The target is a DUF2218 domain-containing protein from Moraxella.

Target sequence: MPKTTIQTNQAARIAKRLTNHFKHKVTVTKTDMGYFVNMAGADVTFTPTDNELHIEYVRNESTDSPERPYDEERLRFVITDHLDRMAGETFEYHWSE

Starting antibody Fv, with heavy (HC) and light (LC) chains each numbered sequentially: VH: QVQLQESGAEVMKPGASVKISCKATGYSITESYMEWMKQRPGGGLEYIGEIHLGFFIAYYNEKFKGKATFTADTSSNTAYMQLSSLTSEDSAVYYCARHTVSSHYWGQGTTLTVSS VL: DIELTQSPATLSVTPGDSVSLSCRASQSVSSFLHWYQQKSHEPPRLLIKYATRLQSGIPSRFSGSGSGTDFTLSINSVETEDFGMYFCGQSEYEPHTFGGGTKLEIK

Modelled complex:
């Protein structure tokens, strides 16, 4: 399951801002630990803690977009671009499996 | 060099629709949000909304819901905004803009005049 | 919607003067406040991003300060090319909003 972690003391605020932007196009579910987002082709989980925001995703072919083939690198870029914008800073991302 | 080139000035009649284009060079429009702004005579700026053209996540200011529609043609690297049911209150200069953490570019503006 | 109040509405100065322009938000926008310059018949140009970050290509005589609700754009030793309109804009909350502007003009 691909995942990345960013260091921030604003993790909850960033996650809330990010999911508020997503709710206009995709399903966003508030969980006990954060947010679950059904993106086209992948399900993404955002888990804020006091000093970190944890992001992970899993492939979901049932939500593929007919207009755009699934592209994992584009998905990662869209996630990180949105995170940077919601945080107002550029993070360095390291994805692990 | 990032540049945003908007379509030329338009003179339209009330009730018509217009489609303003914003062609990007120097980057792919699918990489970030494209924002759209309105500036009426007197200088006031209003945010119409924005769209992430890589994922098609759009936000419209409530004032412009039903008025403005964002689209794109990724093969020509061009974003569009359509304004419908034009009135004289739509007469303004319209800007597209690219906002990221590290960069910020505005198009040159498209002047729209709506008159009978 | 977040209201941004800019003051003064007009600021008349002589080249070489140092000036400060104010932008106050109706509620906290954290550091998500940006400053733009607009000259006649031109699009706005970003000067300061995220309250304090000088945009590439902008002269170092421009600086920004503040966070939350009170923000300042400072111009150290105004040059003739600096005359025009200055706007603040916030991106913390949707819809993004702009101040009414400050006109910087030659005395």

All structures here are predicted, and the binding outcomes are computed from their interfaces rather than measured.

## Design 1

HC E35D+V101L shortens Glu35, which forms a salt bridge with target Arg85, and enlarges Val101, which rests against target Asp84, Gly88 and Glu89. The result is a large predicted loss, with no reliable binding pose. Aspartate may fall short of Arg85, or leucine may crowd the target's loop. The starting design remains the template, the best so far, on which each new design is built.

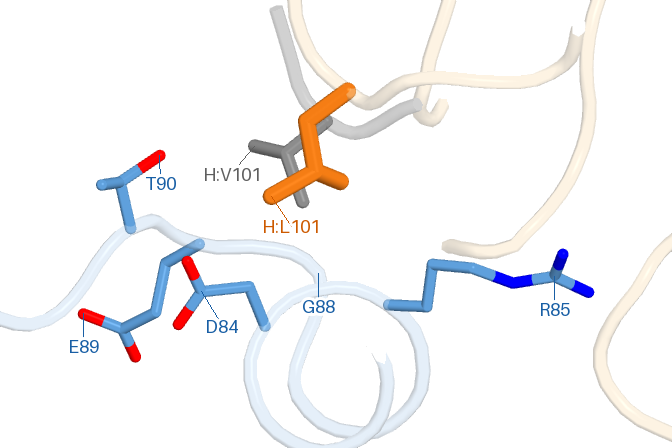
HC V101L near target Asp84, Arg85, Gly88 and Glu89, with the old side chain gray, the new one orange and target residues blue. Dashes in these pictures mark polar contacts in a single prediction; the text goes by what most predictions agree on, which may be fewer bonds.

## Design 2

HC Y33R+E35P changes two neighbors of target Arg85: Tyr33 lies against it and hydrogen-bonds to target His82, while Glu35 pairs with its charge. Predicted affinity falls sharply, and the complex cannot be placed with confidence. Trading an acid for proline and adding a positive charge probably makes this site inhospitable to arginine.

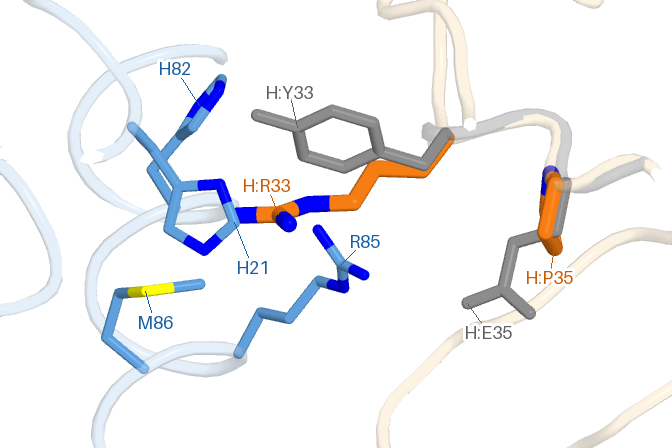
HC Y33R+E35P, overlaid on the template's pose, near target His21, His82 and Arg85.

## Design 3

HC G54V adds a side chain in CDR-H2, where glycine only grazes target Arg68 and Arg74. This is predicted to weaken binding, and no dependable pose emerges. The loop may need glycine's small size or backbone freedom.

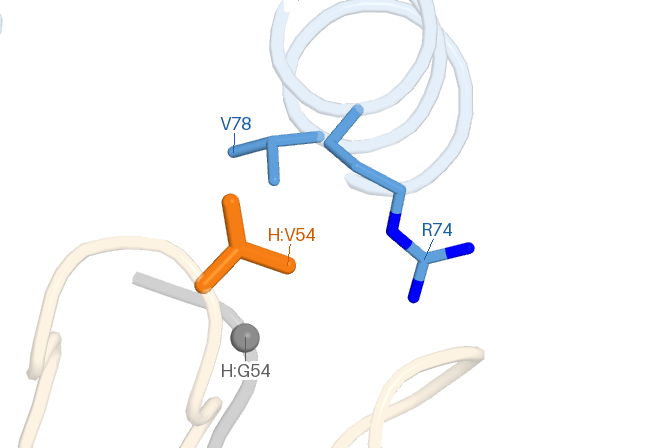
HC G54V near target Arg74 and Val78.

## Design 4

HC G54L + LC E92W replaces the same glycine along with LC Glu92, which forms salt bridges with target Arg13 and Arg17. Predicted affinity falls. Leu54 contacts target Arg74 and Val78, and its backbone hydrogen-bonds to Arg68. Trp92 lies against Arg13 and Arg17 and keeps a backbone hydrogen bond to the latter. The added packing may not repay the lost charge pairing or the lost glycine.

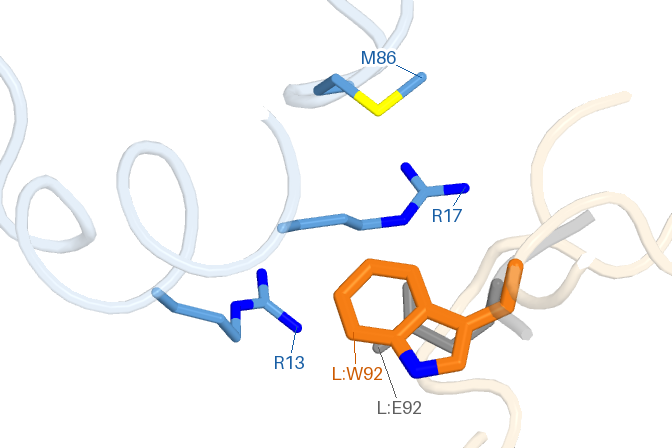
LC E92W near target Arg13, Arg17 and Met86.

## Design 5

HC E31R + LC S30D alters HC Glu31, which leans on target Phe77, and LC Ser30, which just brushes target Arg13. The pair gives a predicted gain and becomes the template. Arg31 still contacts Phe77, while Asp30 forms salt bridges with Arg13 and Arg17. An extra acid facing this basic helix is a plausible explanation, although neither replacement is tested alone.

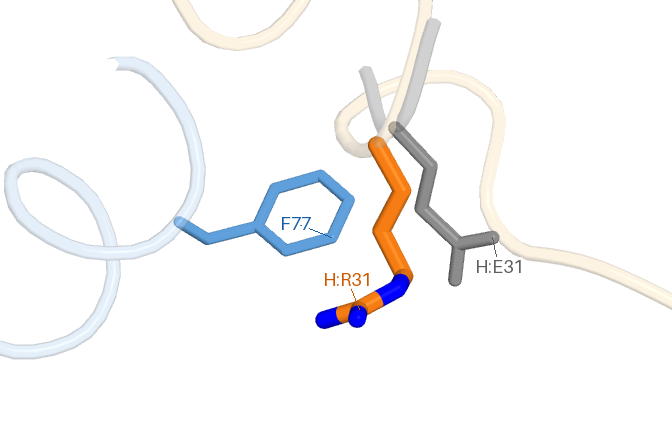
HC E31R beside target Phe77.

## Design 6

In HC Y33F+F55N, Tyr33 gives up the hydroxyl of a side chain that hydrogen-bonds to target His21 and His82. Phe55 gives up a ring nestled against target Phe22, Met39 and Val78. Binding is predicted to weaken greatly, with no trustworthy pose. Polar asparagine seems a poor match for that hydrophobic patch, but the missing hydroxyl could also contribute.

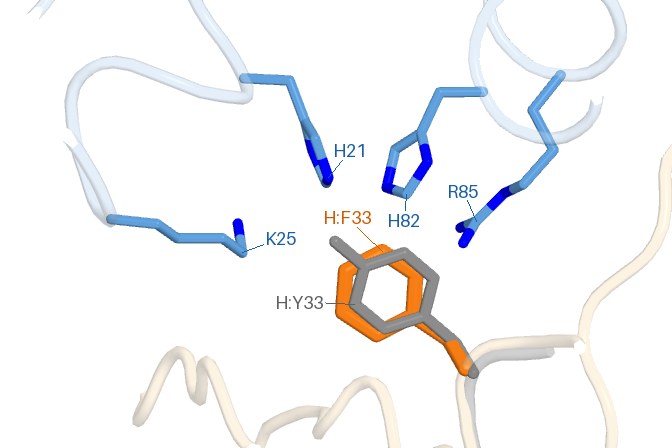
HC Y33F, overlaid on the template's pose, near target His21, Lys25, His82 and Arg85.

## Design 7

HC V101I + LC Y50L changes two residues that touch target Gly88, with Val101 also reaching Asp84 and Glu89. The outcome is a predicted loss. Both new side chains still meet Gly88, but Ile101 leaves Asp84. Despite some new contacts elsewhere, the salt bridges from HC Glu35 to target Arg85 and LC Asp30 to target Arg17 disappear, suggesting that reshaping this spot shifts the wider interface.

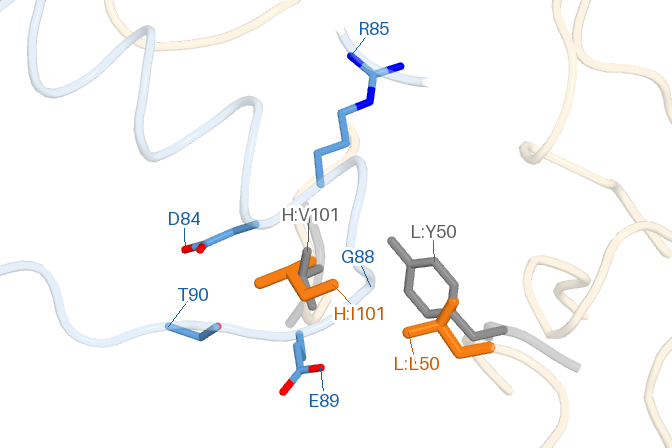
HC V101I + LC Y50L near target Asp84, Gly88 and Glu89.

## Design 8

HC E50Y+F56E replaces Glu50, another salt-bridge partner of target Arg85, and Phe56, which lies against target Arg68. Predicted affinity falls steeply, leaving the pose uncertain. Tyrosine cannot balance Arg85's charge, and an acid near Arg68 may be no substitute for ring packing.

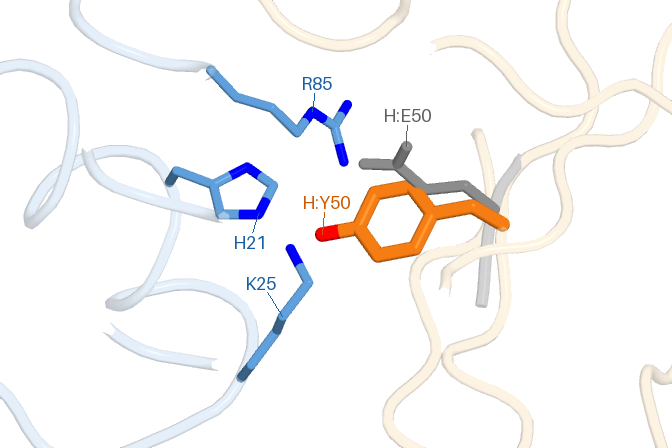
HC E50Y, overlaid on the template's pose, near target His21, Lys25 and Arg85.

## Design 9

LC E94L swaps out a CDR-L3 glutamate that hydrogen-bonds to target His21 and forms a salt bridge with target Lys25. This single replacement brings a large predicted gain and joins the template. Leu94 sits against target His21 and His24, while Lys25 finds a salt bridge with HC Glu50 and a hydrogen bond with HC Tyr33. Leucine probably suits the histidine rings and frees the lysine for other partners, so breaking a salt bridge need not be costly.

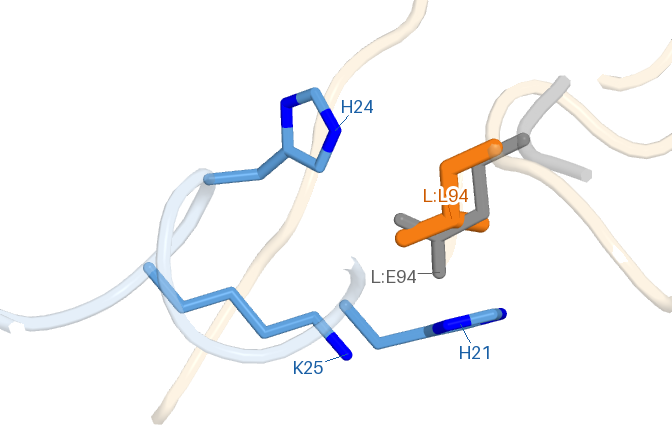
LC E94L near target His21, His24 and Lys25.

## Design 10

HC S32T+E50Y changes Ser32, in faint contact with target Asp81, and Glu50, which now pairs with both target Lys25 and Arg85. The predicted loss is large, and no convincing pose is found. The replacement shared with Design 8 points to the missing acid, though threonine's effect is unknown.

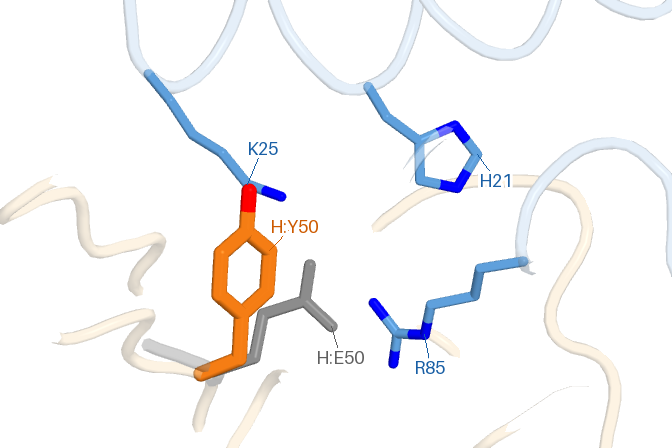
HC E50Y, overlaid on the template's pose, near target Lys25 and Arg85.

## Design 11

HC Y33F+F56W revisits Tyr33, now hydrogen-bonded to target Lys25 and His82, and enlarges the ring touching target Arg68. The pair is predicted to strengthen binding, and both replacements are carried forward. Phe33 contacts target Asp81, His82 and Arg85, and Trp56 stays on Arg68. Nearby, HC His52 adds packing with target Phe77 and Asp81 while leaving His82, and HC Phe55 reaches target Tyr70.

Improved packing may explain the gain. The hydroxyl appears dispensable in this template, which makes F55N the likelier cause of the loss in Design 6.

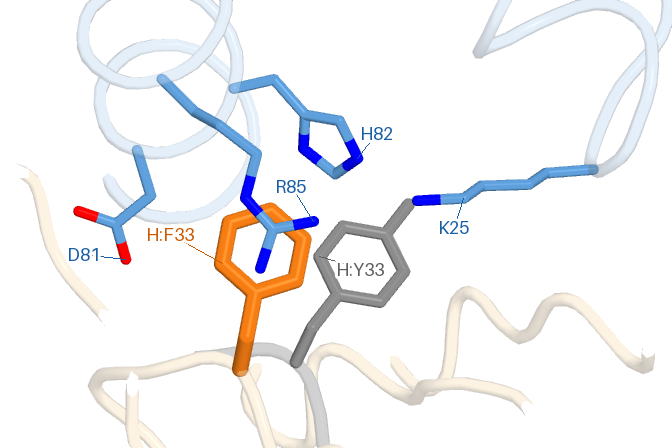
HC Y33F near target Lys25, Asp81, His82 and Arg85.

## Design 12

HC G54F+W56F puts a ring on the glycine that skims target Arg74 and restores phenylalanine beside target Arg68. Predicted affinity falls. Phe54 meets target Arg74 and Phe77, and Phe56 keeps Arg68, but HC Thr30 loses Arg74 and HC Phe55 loses target Tyr70. Bulk at position 54 may displace its neighbors, and the smaller ring at 56 may add to the cost.

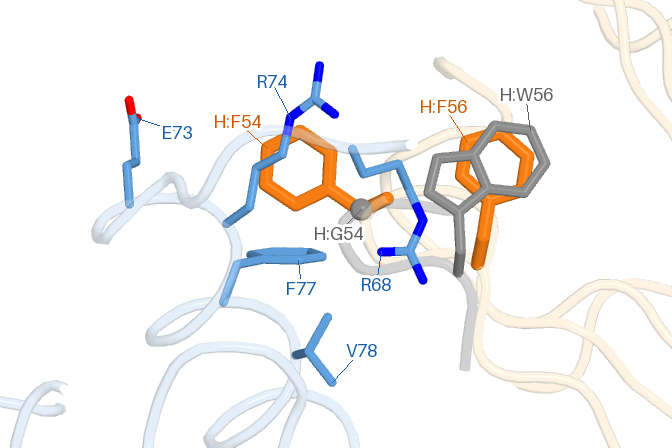
HC G54F+W56F near target Arg68, Arg74 and Phe77.

## Design 13

HC E35R+I57T reverses the charge paired with target Arg85 and trims Ile57, which touches target Lys25 and Val78. A large predicted loss follows, without a reliable pose. Repulsion between arginines is a likely cause, perhaps compounded by threonine's weaker hydrophobic contact.

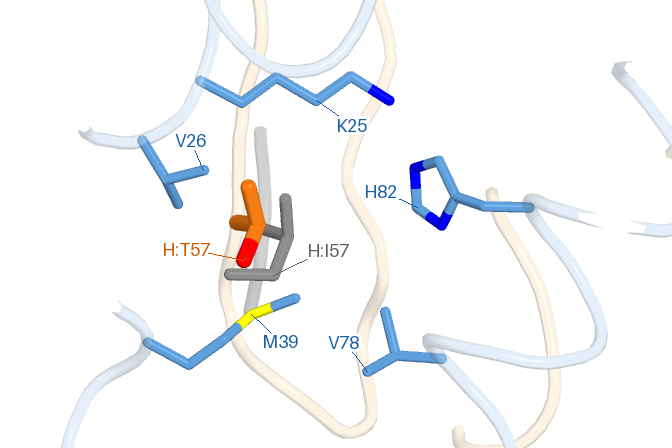
HC I57T, overlaid on the template's pose, near target Lys25 and Val78.

## Design 14

HC F55P removes the ring lodged among target Ala40, Tyr70, Arg74, Leu75 and Val78. On its own, it is predicted to weaken binding severely, and the pose becomes uncertain. Like asparagine earlier, proline probably cannot fill this largely hydrophobic pocket, and it may also distort the loop.

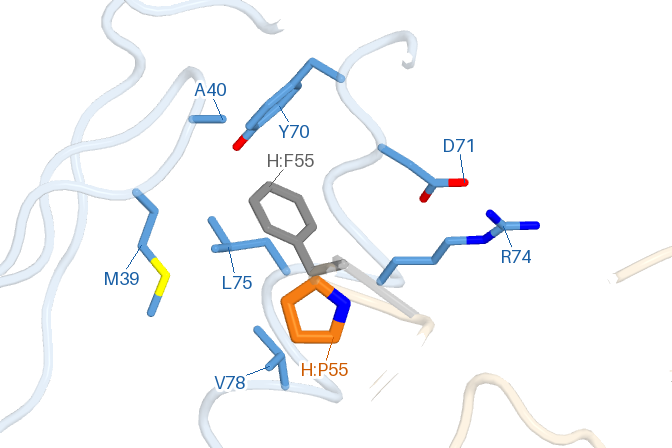
HC F55P, overlaid on the template's pose, near target Ala40, Tyr70, Arg74, Leu75 and Val78.

## Design 15

HC Y59I + LC Y50V shrinks HC Tyr59, which lies on target His24 and Lys25, and LC Tyr50, which covers target Gly88. Predicted affinity falls a long way. Ile59 touches target His21 and His24 but not Lys25, Val50 makes no lasting contact, and HC Glu50 loses its salt bridge to Lys25. The rings may supply reach that these smaller side chains lack.

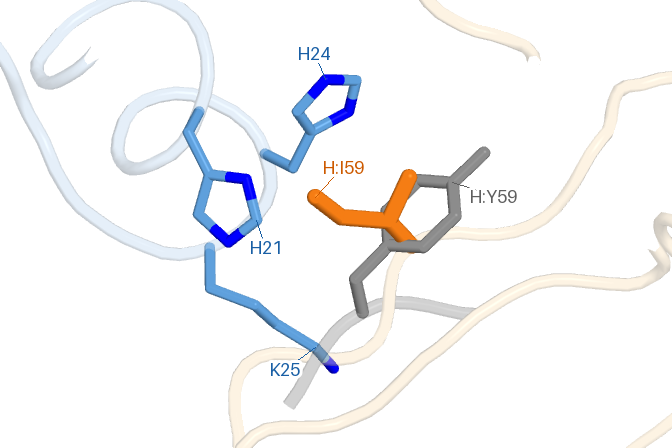
HC Y59I near target His21, His24 and Lys25.

## Design 16

HC E50L + LC L94A replaces the acid bridging target Lys25 and Arg85 and shortens the leucine on target His21 and His24. This gives a large predicted loss and no credible pose. Leucine leaves the positive charges less well paired, and alanine probably covers too little of the histidines.

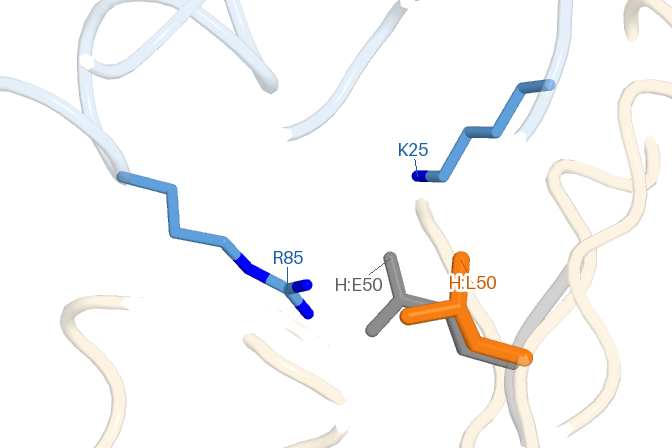
HC E50L, overlaid on the template's pose, near target Lys25 and Arg85.

## What the target wants

The best overall is Design 11, carrying HC E31R+Y33F+F56W and LC S30D+E94L. It has a confidently modelled interface and a large predicted gain over the start.

Final sequence: VH: QVQLQESGAEVMKPGASVKISCKATGYSITRSFMEWMKQRPGGGLEYIGEIHLGFWIAYYNEKFKGKATFTADTSSNTAYMQLSSLTSEDSAVYYCARHTVSSHYWGQGTTLTVSS VL: DIELTQSPATLSVTPGDSVSLSCRASQSVDSFLHWYQQKSHEPPRLLIKYATRLQSGIPSRFSGSGSGTDFTLSINSVETEDFGMYFCGQSEYLPHTFGGGTKLEIK

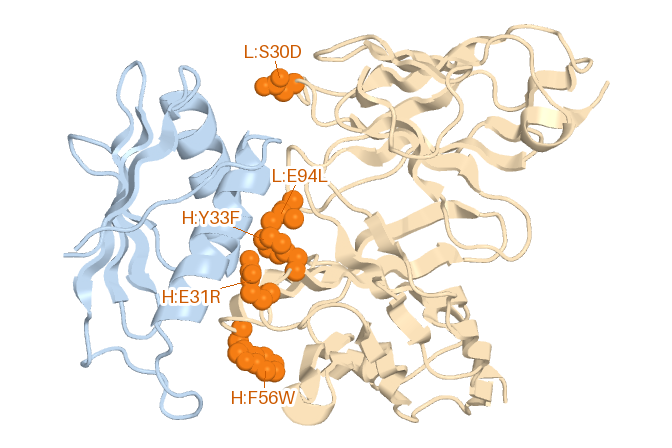
The final complex, with the target pale blue, the binder pale orange and side chains that differ from the start as orange spheres.

The predictions favor acids facing the target's basic helical residues: HC Glu35 and Glu50 at Arg85, with Glu50 also at Lys25, and LC Asp30 and Glu92 at Arg13 and Arg17. Every design that replaces one of these glutamates shows a predicted loss, though always alongside another replacement.

Elsewhere they favor nonpolar packing. The clearest cases are LC Leu94 on the target's His21 and His24, and HC Phe55 in the pocket around target Leu75 and Val78. Rings also appear to suit HC 33, 56 and 59, facing target His82, Arg68 and His24 respectively, while HC Val101 and LC Tyr50 fit the target loop at Gly88.

The changes to avoid, by these predictions, are adding a side chain at HC Gly54, putting positive charge near target Arg85, removing the ring at HC 55 and restoring the acid at LC 94.